# Nanobody mutations against an Hpt domain-containing protein

The target was an Hpt domain-containing protein from Gammaproteobacteria.

Target sequence, possibly one domain of the protein: MTDRFAQLKLKYTSTFAQKKQDLKSAWENKEMTVLENGLHKLAGSSGGYGFDELSVLCYQAMKLLDGYNPDNSNQLTEVLTQIFAILEKG

Starting nanobody, numbered sequentially along the chain: EVQLVESGGGLVQTGGSLRLSCTASGSNIITYYMGWYRQVPGTQYELVAGINRFGYITYEDSVKGRFTISRDNAKNTLYLQMNSLKPEDTGMYYCAGRFPGSPEESWGQGTQVTVSS

Backbone model:
């Protein structure tokens, strides 16, 4: 049972370093459409590999991007930091 | 305890169609994630298609455009419509999900799909 999910999870996490780099670069370069697309893909797929918290955080980041302004930039940064921590830790 | 029961597998020729069903009992189908997974004999499991609690759908690249996942909350059932089937789609198909109050995922017993050339 859990062995099936462990195999799926291991394969999926092998892509995390690249995903983190792509999202960080998009954020740092203010490429908001690229950032949103990357978050959307991660929000949709990560739950299927057992990363439910990552899926929720990516969804939250997308919602903050929809209404992005100086007043919510701290909230967005906090959520992105949590996303990057998950992607680094694996 | 949640039980998942798959049905709809069978033998079909290349280019044919099948519709898989997964009915949940013991809990509402509301979950963090529900999906269809498959194992081709001699290989590892792969995610075929899934839907998260926000309604976001994911497909494995080789099935995009041919397979469609859907769910019917009134019937507590997850579906996988499989069109344009190929021999490489042959395998045991499992429905799996994570349900509130359970630390582990629930898996069905699987349904065999065999696509002849």
């Amino acid at each position: 049972m859990t062995d099936r999910f462990a195999q799926l999870k291991l394969k999926y996490t092998s892509t995390f370093a690249q995903k983190k780099q792509d999202l960080k670069s998009a954020w740092e370069n203010k490429e908001m459409t690229v950032l949103e697309n990357g978050l959307h893909k991660l929000a949709g797929s990560s739950g299927g590999y057992g990363f439910d918290e990552l899926s929720v955080l990516c969804y939250q980041a997308m919602k903050l991007l929809d209404g992005y302004n100086p007043d919510n930039s701290n909230q967005l940064t906090e959520v992105l930091t949590q996303i990057f921590a998950i992607l680094e830790k694996g | 305890e949640v039980q998942l029961v798959e049905s709809g597998g069978g033998l079909v020729q290349t280019g044919g169609s099948l519709r898989l069903s997964c009915t949940a009992s013991g809990s509402n189908i509301i979950t963090y994630y529900m999906g269809w997974y498959r194992q081709v004999p001699g290989t590892q499991y792969e995610l075929v298609a899934g839907i998260n609690r926000f309604g976001y759908i994911t497909y494995e690249d080789s099935v995009k455009g041919r397979f469609t996942i859907s769910r019917d909350n009134a019937k507590n059932t997850l579906y996988l419509q499989m069109n344009s089937l190929k021999p490489e789609d042959t395998g045991m198909y499992y429905c799996a999900g994570r349900f509130p109050g359970s630390p582990e995922e629930s898996w069905g017993q699987g349904t065999q799909v065999t696509v002849s050339s």

The structures were modeled rather than measured, so every effect on binding described here is a prediction.

## Trial 1: Phenylalanine in place of Tyr33

The first trial put phenylalanine in place of the binder's Tyr33, a CDR1 residue that lay against the target's Gly47 and Gly48. The predicted interaction gained strength over the starting design, and this variant became the parent, the design on which further mutations were made.

Phe33 covered the same glycines. Glycines leave a helix surface open to a flat ring, and shedding the hydroxyl may have made this one easier to bury. Elsewhere, the binder's Thr58 settled against target Gly44 but gave up hydrogen bonds to the backbone of Gly44 and Ser45, and the binder's Tyr37 lost touch with target Phe5.

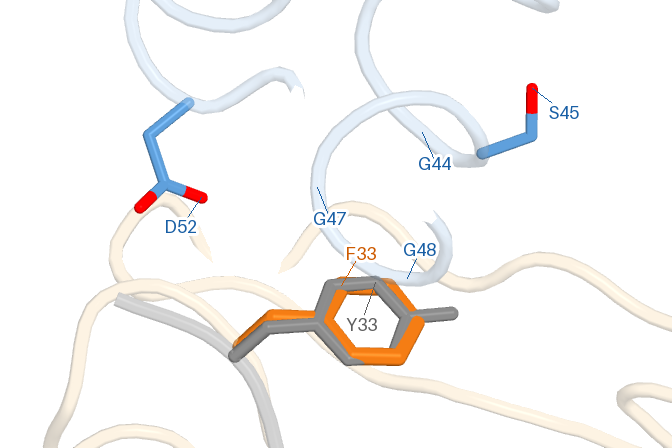
Phenylalanine in place of Tyr33 near target Gly47 and Gly48, with the old side chain gray, the new one orange and the target's residues blue. These views use one predicted model apiece and draw its polar contacts as dashes; a bond that most other predictions lack is treated as absent in the text.

## Trial 2: Lysine in place of Phe54, leucine in place of Glu105

Lysine replaced Phe54 in CDR2, whose ring rested on the target's Val56 and Tyr59, and leucine replaced Glu105 in CDR3, which touched the target's Met1 and Phe5. Carrying both, the binder was predicted to be severely impaired relative to the parent.

Lys54 reached only Tyr59, and Leu105 only Phe5. A flexible, charged side chain seemed a poor substitute for a ring on a hydrophobic surface, but either mutation could have contributed.

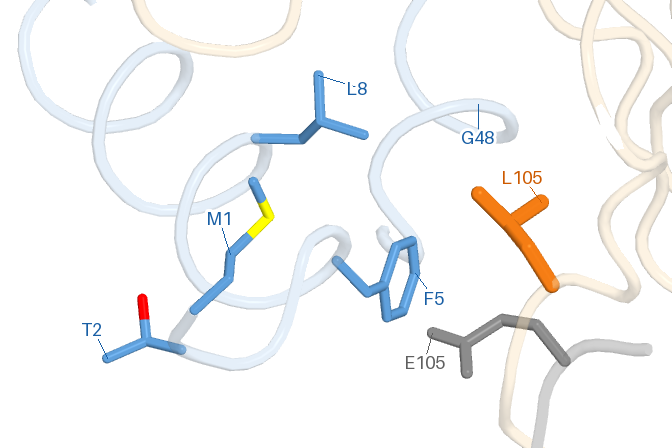
Leucine in place of Glu105, with target Met1, Thr2 and Phe5.

## Trial 3: Tryptophan in place of Phe54

Tryptophan went in place of the binder's Phe54, enlarging the ring that sat on target Val56 and Tyr59. The mutation had no net effect on computed binding, and the parent stayed.

Trp54 held both contacts and extended to target Ser55, while the binder's Tyr37 regained target Phe5. There was evidently room for a larger aromatic, though the extra surface brought no clear return.

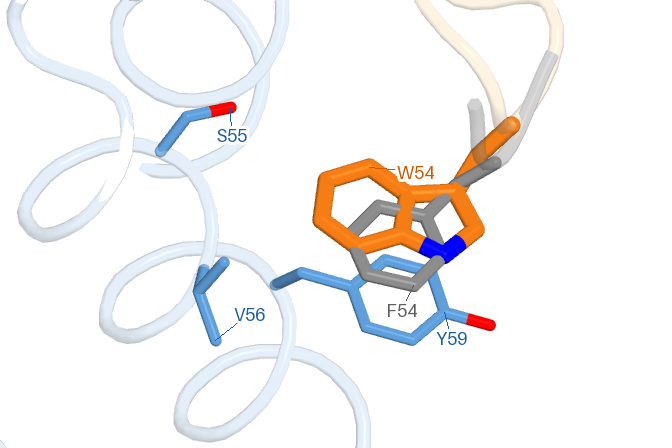
Tryptophan in place of Phe54, with target Ser55, Val56 and Tyr59.

## Trial 4: Asparagine in place of Phe54, tryptophan in place of Tyr56

Asparagine replaced the binder's Phe54, the ring on target Val56 and Tyr59, and tryptophan replaced its Tyr56, a CDR2 residue spread across target His40, Ala43, Gly44, Tyr59 and Met62. The modeled interaction lost a great deal of strength against the parent.

Asn54 no longer reached Val56, and Trp56 kept the tyrosine's partners except Gly44. A small amide probably covered the nonpolar patch poorly, and the indole may have fitted awkwardly, but the two effects could not be separated.

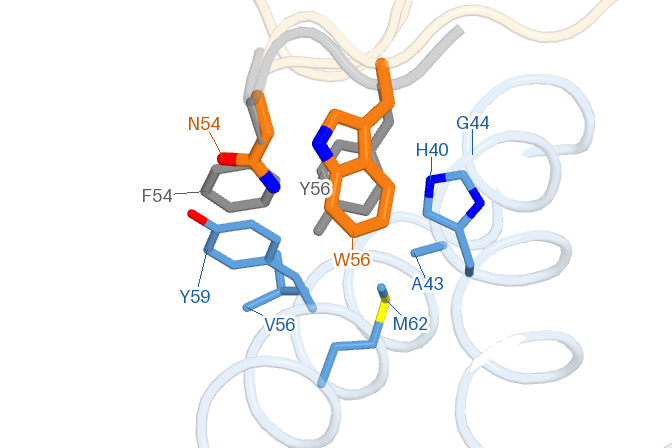
Asparagine in place of Phe54 and tryptophan in place of Tyr56, with target His40, Gly44, Val56, Tyr59 and Met62.

## Trial 5: Leucine in place of Phe54

Leucine in place of the binder's Phe54 left a hydrophobic but nonaromatic side chain where the ring had met target Val56 and Tyr59. With this mutation, predicted binding was impaired relative to the parent.

Leu54 touched Tyr59 but not Val56. Hydrophobicity alone was apparently insufficient, and spanning both residues seemed to take the breadth of a ring.

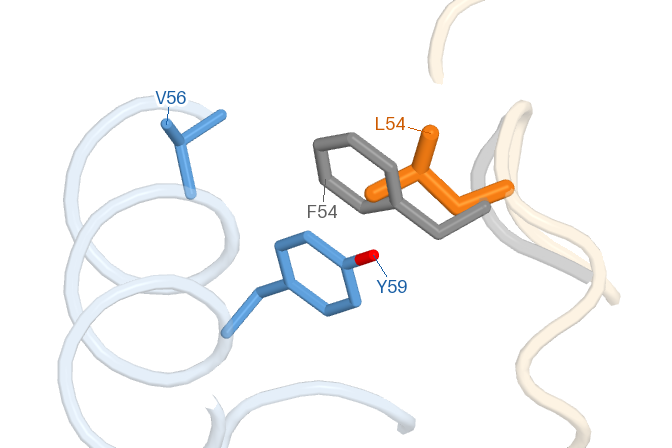
Leucine in place of Phe54, with target Val56 and Tyr59.

## Trial 6: Valine in place of Asn52, tryptophan in place of Phe54

Valine replaced Asn52 in CDR2, which hydrogen-bonded to the backbone of target Ala43, and tryptophan replaced Phe54 over target Val56 and Tyr59. What followed was a predicted impairment of binding.

Val52 leaned on target Gly44 without the hydrogen bond, and the binder's Tyr56 lost its own contact with that glycine. Trp54 and the binder's Tyr37 behaved as in trial 3. Since the tryptophan alone had been neutral on this parent, the valine was the likely cause, its side chain being unable to satisfy a polar backbone group.

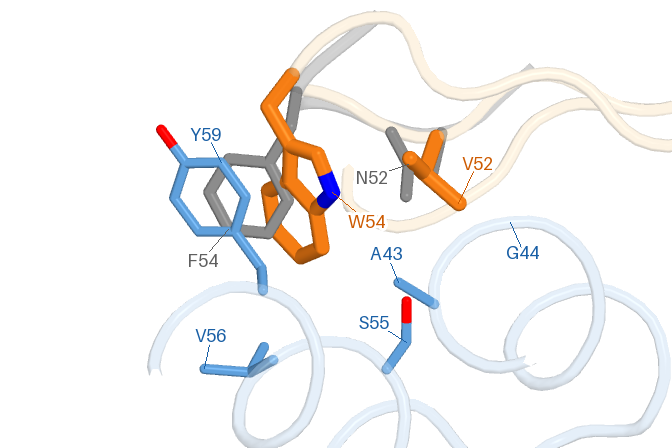
Valine in place of Asn52 and tryptophan in place of Phe54, with target Ala43, Gly44, Ser55, Val56 and Tyr59.

## Trial 7: Leucine in place of Arg98

Leucine went in place of Arg98 in CDR3. The arginine had lain against target Phe5, hydrogen-bonded to the backbone of Gly47 and formed a salt bridge with Asp52. The predicted interaction kept about the strength of the parent, which was retained.

Leu98 preserved only the Phe5 contact. However, the binder's Arg53 took up a salt bridge with target Asp52, and its Pro100 moved against the same aspartate, which may have compensated for the lost polar contacts.

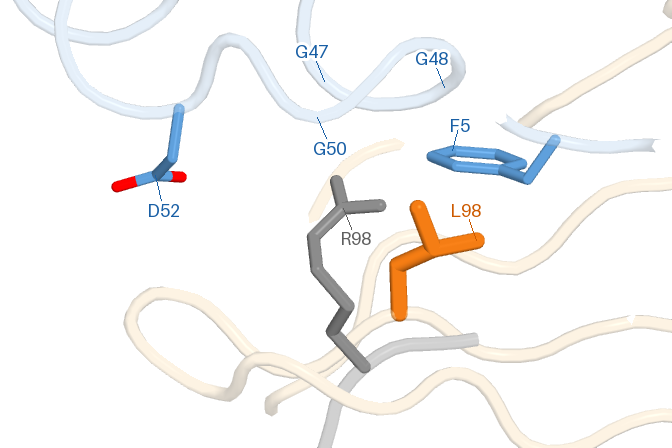
Leucine in place of Arg98, with target Phe5, Gly47 and Asp52.

## Trial 8: Phenylalanine in place of Tyr32, lysine in place of Phe54

Phenylalanine replaced Tyr32 in CDR1, which rested on target Asp52, and lysine replaced Phe54 over target Val56 and Tyr59. Carrying the pair, the binder was expected to bind less well than the parent.

Phe32 stayed on Asp52, whereas Lys54 again missed Val56. The binder's Asn52 gained a hydrogen bond to target Tyr59, but its Tyr56 slipped off target Ala43 and Met62. Poorer CDR2 packing was a plausible explanation, although neither mutation was tested alone.

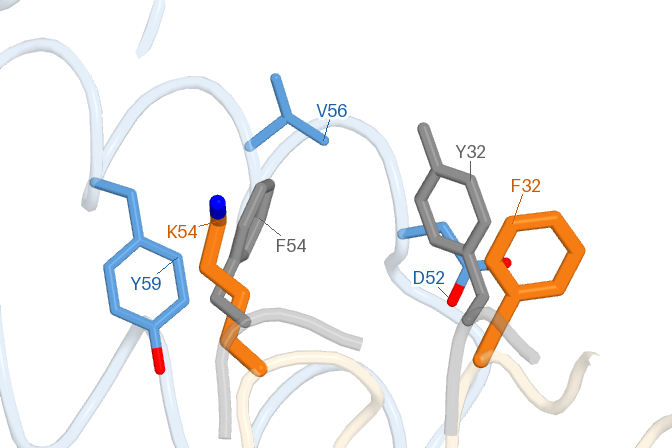
Phenylalanine in place of Tyr32 and lysine in place of Phe54, with target Asp52, Val56 and Tyr59.

## Trial 9: Aspartate in place of Glu104

Aspartate in place of Glu104 shortened a CDR3 side chain that only grazed target Met1. No net change in modeled binding followed, and the mutation was not kept.

Asp104 formed a hydrogen bond to the Met1 backbone. At an exposed and probably mobile chain end, such a bond may be worth little more than the bonds to water it replaces.

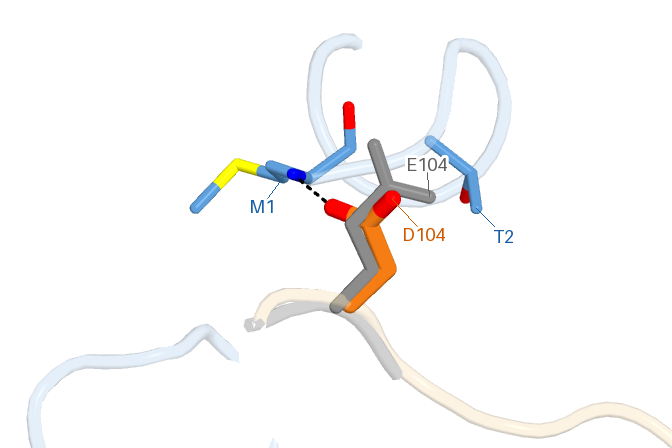
Aspartate in place of Glu104, with target Met1 and Thr2.

## Trial 10: Valine in place of Phe54

Valine went in place of the binder's Phe54, the residue bridging target Val56 and Tyr59. The computed interaction lost strength sharply against the parent.

Val54 made no lasting contact with the target. The single mutations here now suggested that reach mattered: the aromatics spanned the patch, leucine covered part of it at a cost, and valine fell short altogether at a greater one.

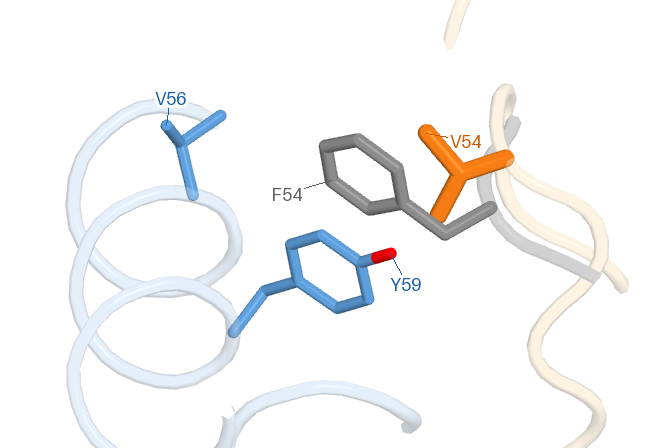
Valine in place of Phe54, with target Val56 and Tyr59.

## Trial 11: Isoleucine in place of Tyr56

Isoleucine replaced the binder's Tyr56, which touched target His40, Ala43, Gly44, Tyr59 and Met62. Carrying it, the binder improved on the parent in predicted binding, and this variant became the new parent, with Phe33 and Ile56.

Ile56 let go of Ala43 but kept the other partners. A compact, branched hydrocarbon may have fitted between them more comfortably than a long ring with a hydroxyl, so that fit counted for more than the area covered.

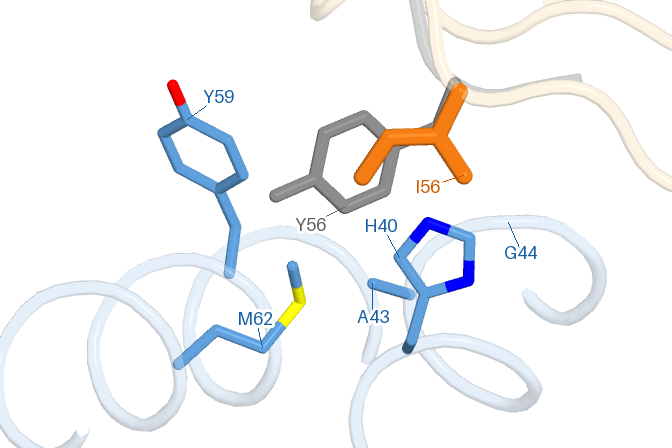
Isoleucine in place of Tyr56, with target His40, Ala43, Gly44, Tyr59 and Met62.

## Trial 12: Tryptophan in place of Phe54, leucine in place of Ser102

Tryptophan replaced the binder's Phe54, on target Val56 and Tyr59, while leucine replaced Ser102, a CDR3 residue with no stable target contact. Together they had no net effect on predicted binding, and neither was carried forward.

Trp54 again added target Ser55, and Leu102 remained clear of the target. This was consistent with a tolerated larger ring and a leucine that had nothing to bury itself against.

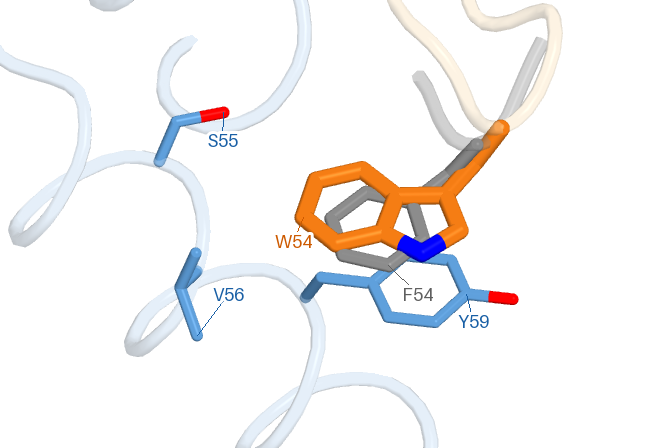
Tryptophan in place of Phe54, with target Ser55, Val56 and Tyr59.

## Trial 13: Glycine in place of Tyr32, proline in place of Asn52

Glycine replaced the binder's Tyr32, which had no persistent target contact in this parent. Proline replaced its Asn52, which hydrogen-bonded to target Ser55 and the backbone of Ala43. The modeled interaction lost strength against the parent.

Gly32 stayed off the target. Pro52 sat against target Gly44 with neither hydrogen bond, while the binder's Phe54 picked up target Ala43 and Ser55. Losing the amide echoed trial 6, but glycine and proline also alter loop flexibility, and either could have been responsible.

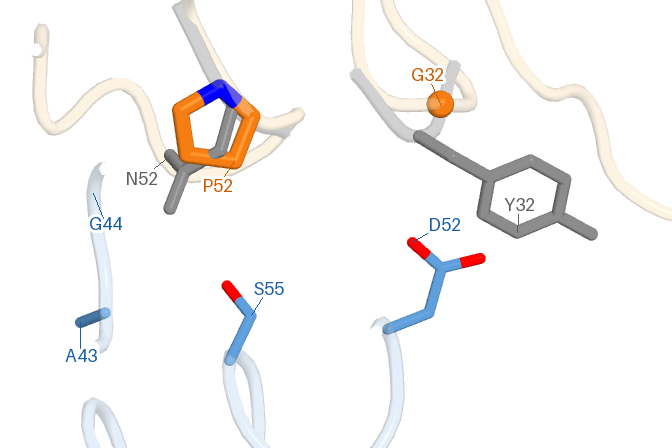
Glycine in place of Tyr32 and proline in place of Asn52, with target Ala43, Gly44, Asp52 and Ser55.

## Trial 14: Aspartate in place of Glu104

Aspartate in place of the binder's Glu104, which still only brushed target Met1, was now tried on the Ile56 parent. The resulting binder was essentially unchanged in predicted binding, and the parent stayed.

The hydrogen bond to the Met1 backbone reappeared, while the binder's Ile56 lost contact with target Met62. As before, a bond to the end of the target chain seemed to offer little.

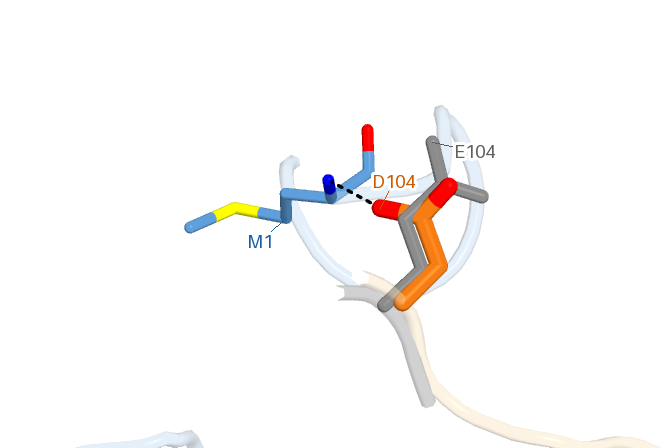
Aspartate in place of Glu104, with target Met1.

## Trial 15: Valine in place of Tyr32, tryptophan in place of Phe54

Valine replaced the binder's Tyr32, which was not steadily touching the target, and tryptophan replaced its Phe54 over target Val56 and Tyr59. What followed was enhanced binding in the prediction, and both mutations joined Phe33 and Ile56 in the new parent.

Trp54 covered target Ser55, Val56 and Tyr59, while Val32 made no lasting contact. The same tryptophan contacts had brought no gain in trials 3 and 12, so the contacts did not explain this result. Val32 may have acted indirectly through loop shape, but it was never tested alone, and the credit belonged to the pair.

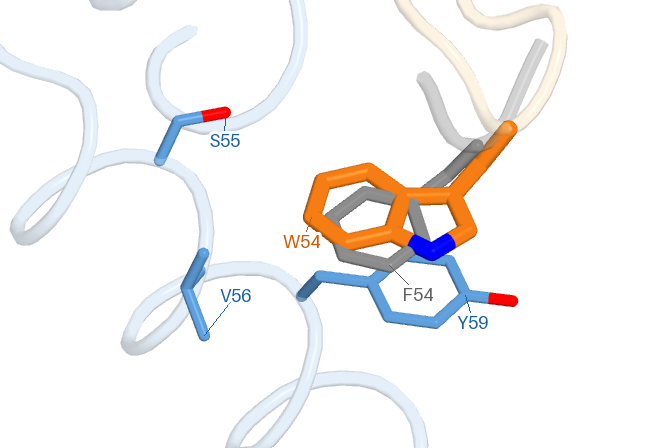
Tryptophan in place of Phe54, with target Ser55, Val56 and Tyr59.

## Trial 16: Serine in place of Ile56

Serine went in place of the binder's Ile56, which nestled among target His40, Gly44, Tyr59 and Met62. The predicted interaction was far weaker than the parent's.

Ser56 only skimmed His40 and Gly44 and no longer reached Tyr59 or Met62. So small and polar a side chain presumably left this largely nonpolar site unfilled.

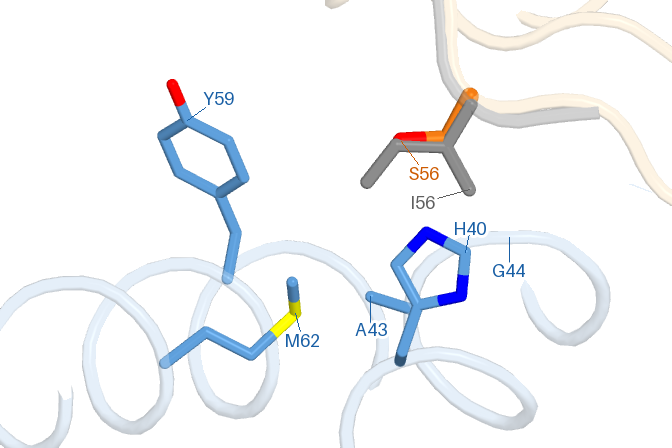
Serine in place of Ile56, with target His40, Gly44, Tyr59 and Met62.

## Trial 17: Aspartate in place of Glu105

Aspartate replaced the binder's Glu105, which in this parent lay against target Phe5 and hydrogen-bonded to both the backbone and side chain of Thr2. Carrying it, the binder was about level with the parent in computed binding, and the glutamate was kept.

Asp105 held Phe5 but lost the Thr2 bonds, while the binder's Arg98 regained a hydrogen bond to the backbone of target Gly47. Either these changes offset each other or the Thr2 bonds contributed little.

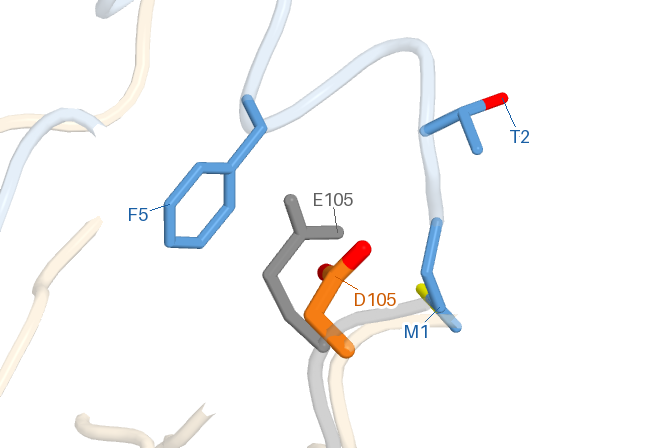
Aspartate in place of Glu105, with target Met1, Thr2 and Phe5.

## Trial 18: Lysine in place of Arg53

Lysine went in place of Arg53, a CDR2 residue in only glancing contact with target Val56. The exchange had no net effect on predicted binding, and the parent stayed.

Lys53 had no stable partner on the target. The charge was conserved, and there was probably little contact to lose.

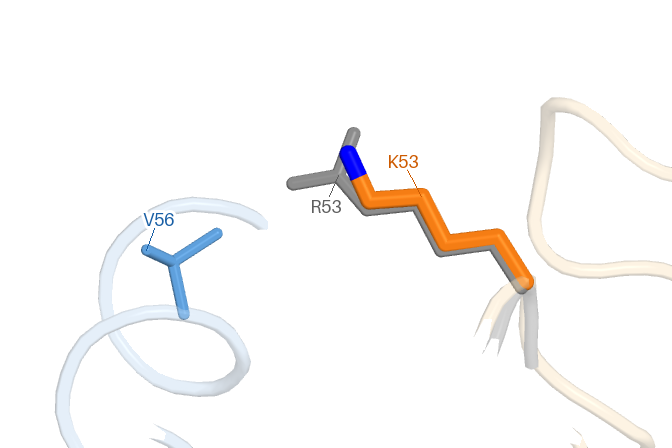
Lysine in place of Arg53, with target Val56.

## Trial 19: Valine in place of Ile56

Valine in place of the binder's Ile56 removed one carbon from the side chain touching target His40, Gly44, Tyr59 and Met62. The modeled interaction lost strength against the parent, which was retained.

Val56 of the binder kept His40, Gly44 and Tyr59 but fell short of Met62. Since that contact had also lapsed without penalty in trial 14, looser filling of the whole site was a likelier reason than the loss of Met62 alone.

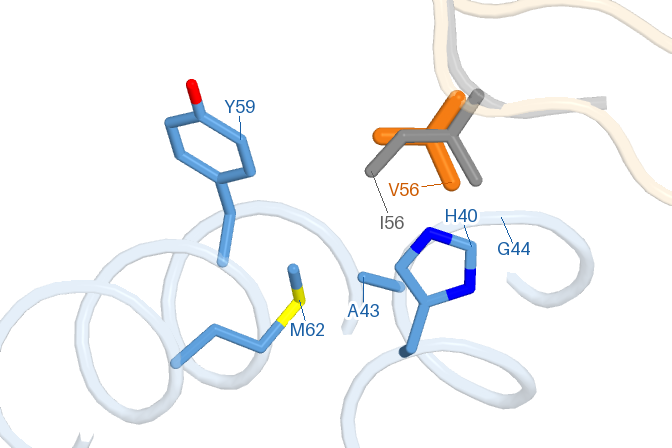
Valine in place of Ile56, with target His40, Gly44, Tyr59 and Met62.

## The final design

The best design came from trial 15 and carried valine in place of Tyr32, phenylalanine in place of Tyr33, tryptophan in place of Phe54 and isoleucine in place of Tyr56. It was predicted to bind far better than the starting nanobody, and its interface was modeled with confidence.

Final sequence: EVQLVESGGGLVQTGGSLRLSCTASGSNIITVFMGWYRQVPGTQYELVAGINRWGIITYEDSVKGRFTISRDNAKNTLYLQMNSLKPEDTGMYYCAGRFPGSPEESWGQGTQVTVSS

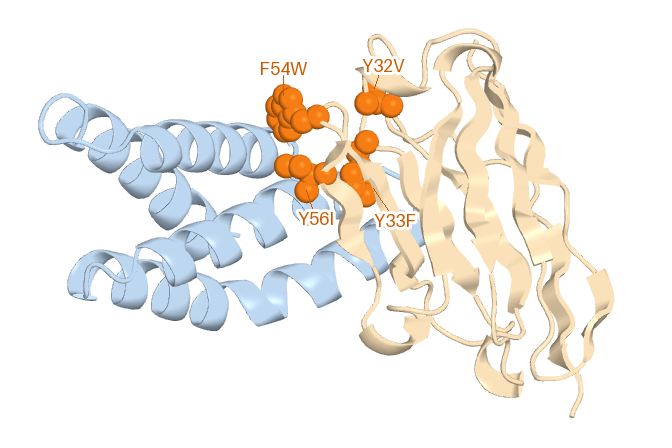
The whole final complex, with the target pale blue, the binder pale orange and the side chains that differ from the start as orange spheres.

## What this target wants from a binder

The predictions favored well-fitted nonpolar side chains against the target's helices, above all from CDR2. Binder position 54 needed a broad aromatic, phenylalanine or tryptophan, across target Val56 and Tyr59. Position 56 did best with isoleucine among target His40, Gly44, Tyr59 and Met62. At position 33, phenylalanine was preferred to tyrosine over target Gly47 and Gly48. Beside this packing, the models favored keeping the binder's Asn52 and its hydrogen bond to the backbone of target Ala43. Valine at binder position 32 was favorable in the company of Trp54, for reasons that stayed unclear.

The binder's Tyr37, Tyr45, Leu47 and Trp107 in the framework, with Thr58 in CDR2, supplied further contacts to target Arg4, Leu8, Gly44, Ser45, Gly48 and Tyr49, but were never varied. Its Arg98 and Glu105 both lay against target Phe5, although their polar bonds could be traded without a predicted cost, and conservative swaps at binder positions 53 and 104 made little difference.

The predictions argued against shrinking binder position 54 to leucine or valine, and against going below isoleucine in size at 56. Lysine or asparagine at 54 and valine or proline at 52 also looked unpromising, though each appeared only alongside another mutation. Added contacts did not reliably improve predicted binding, and the clearest preferences were for side chains that filled the surfaces on either side of the target's Tyr59.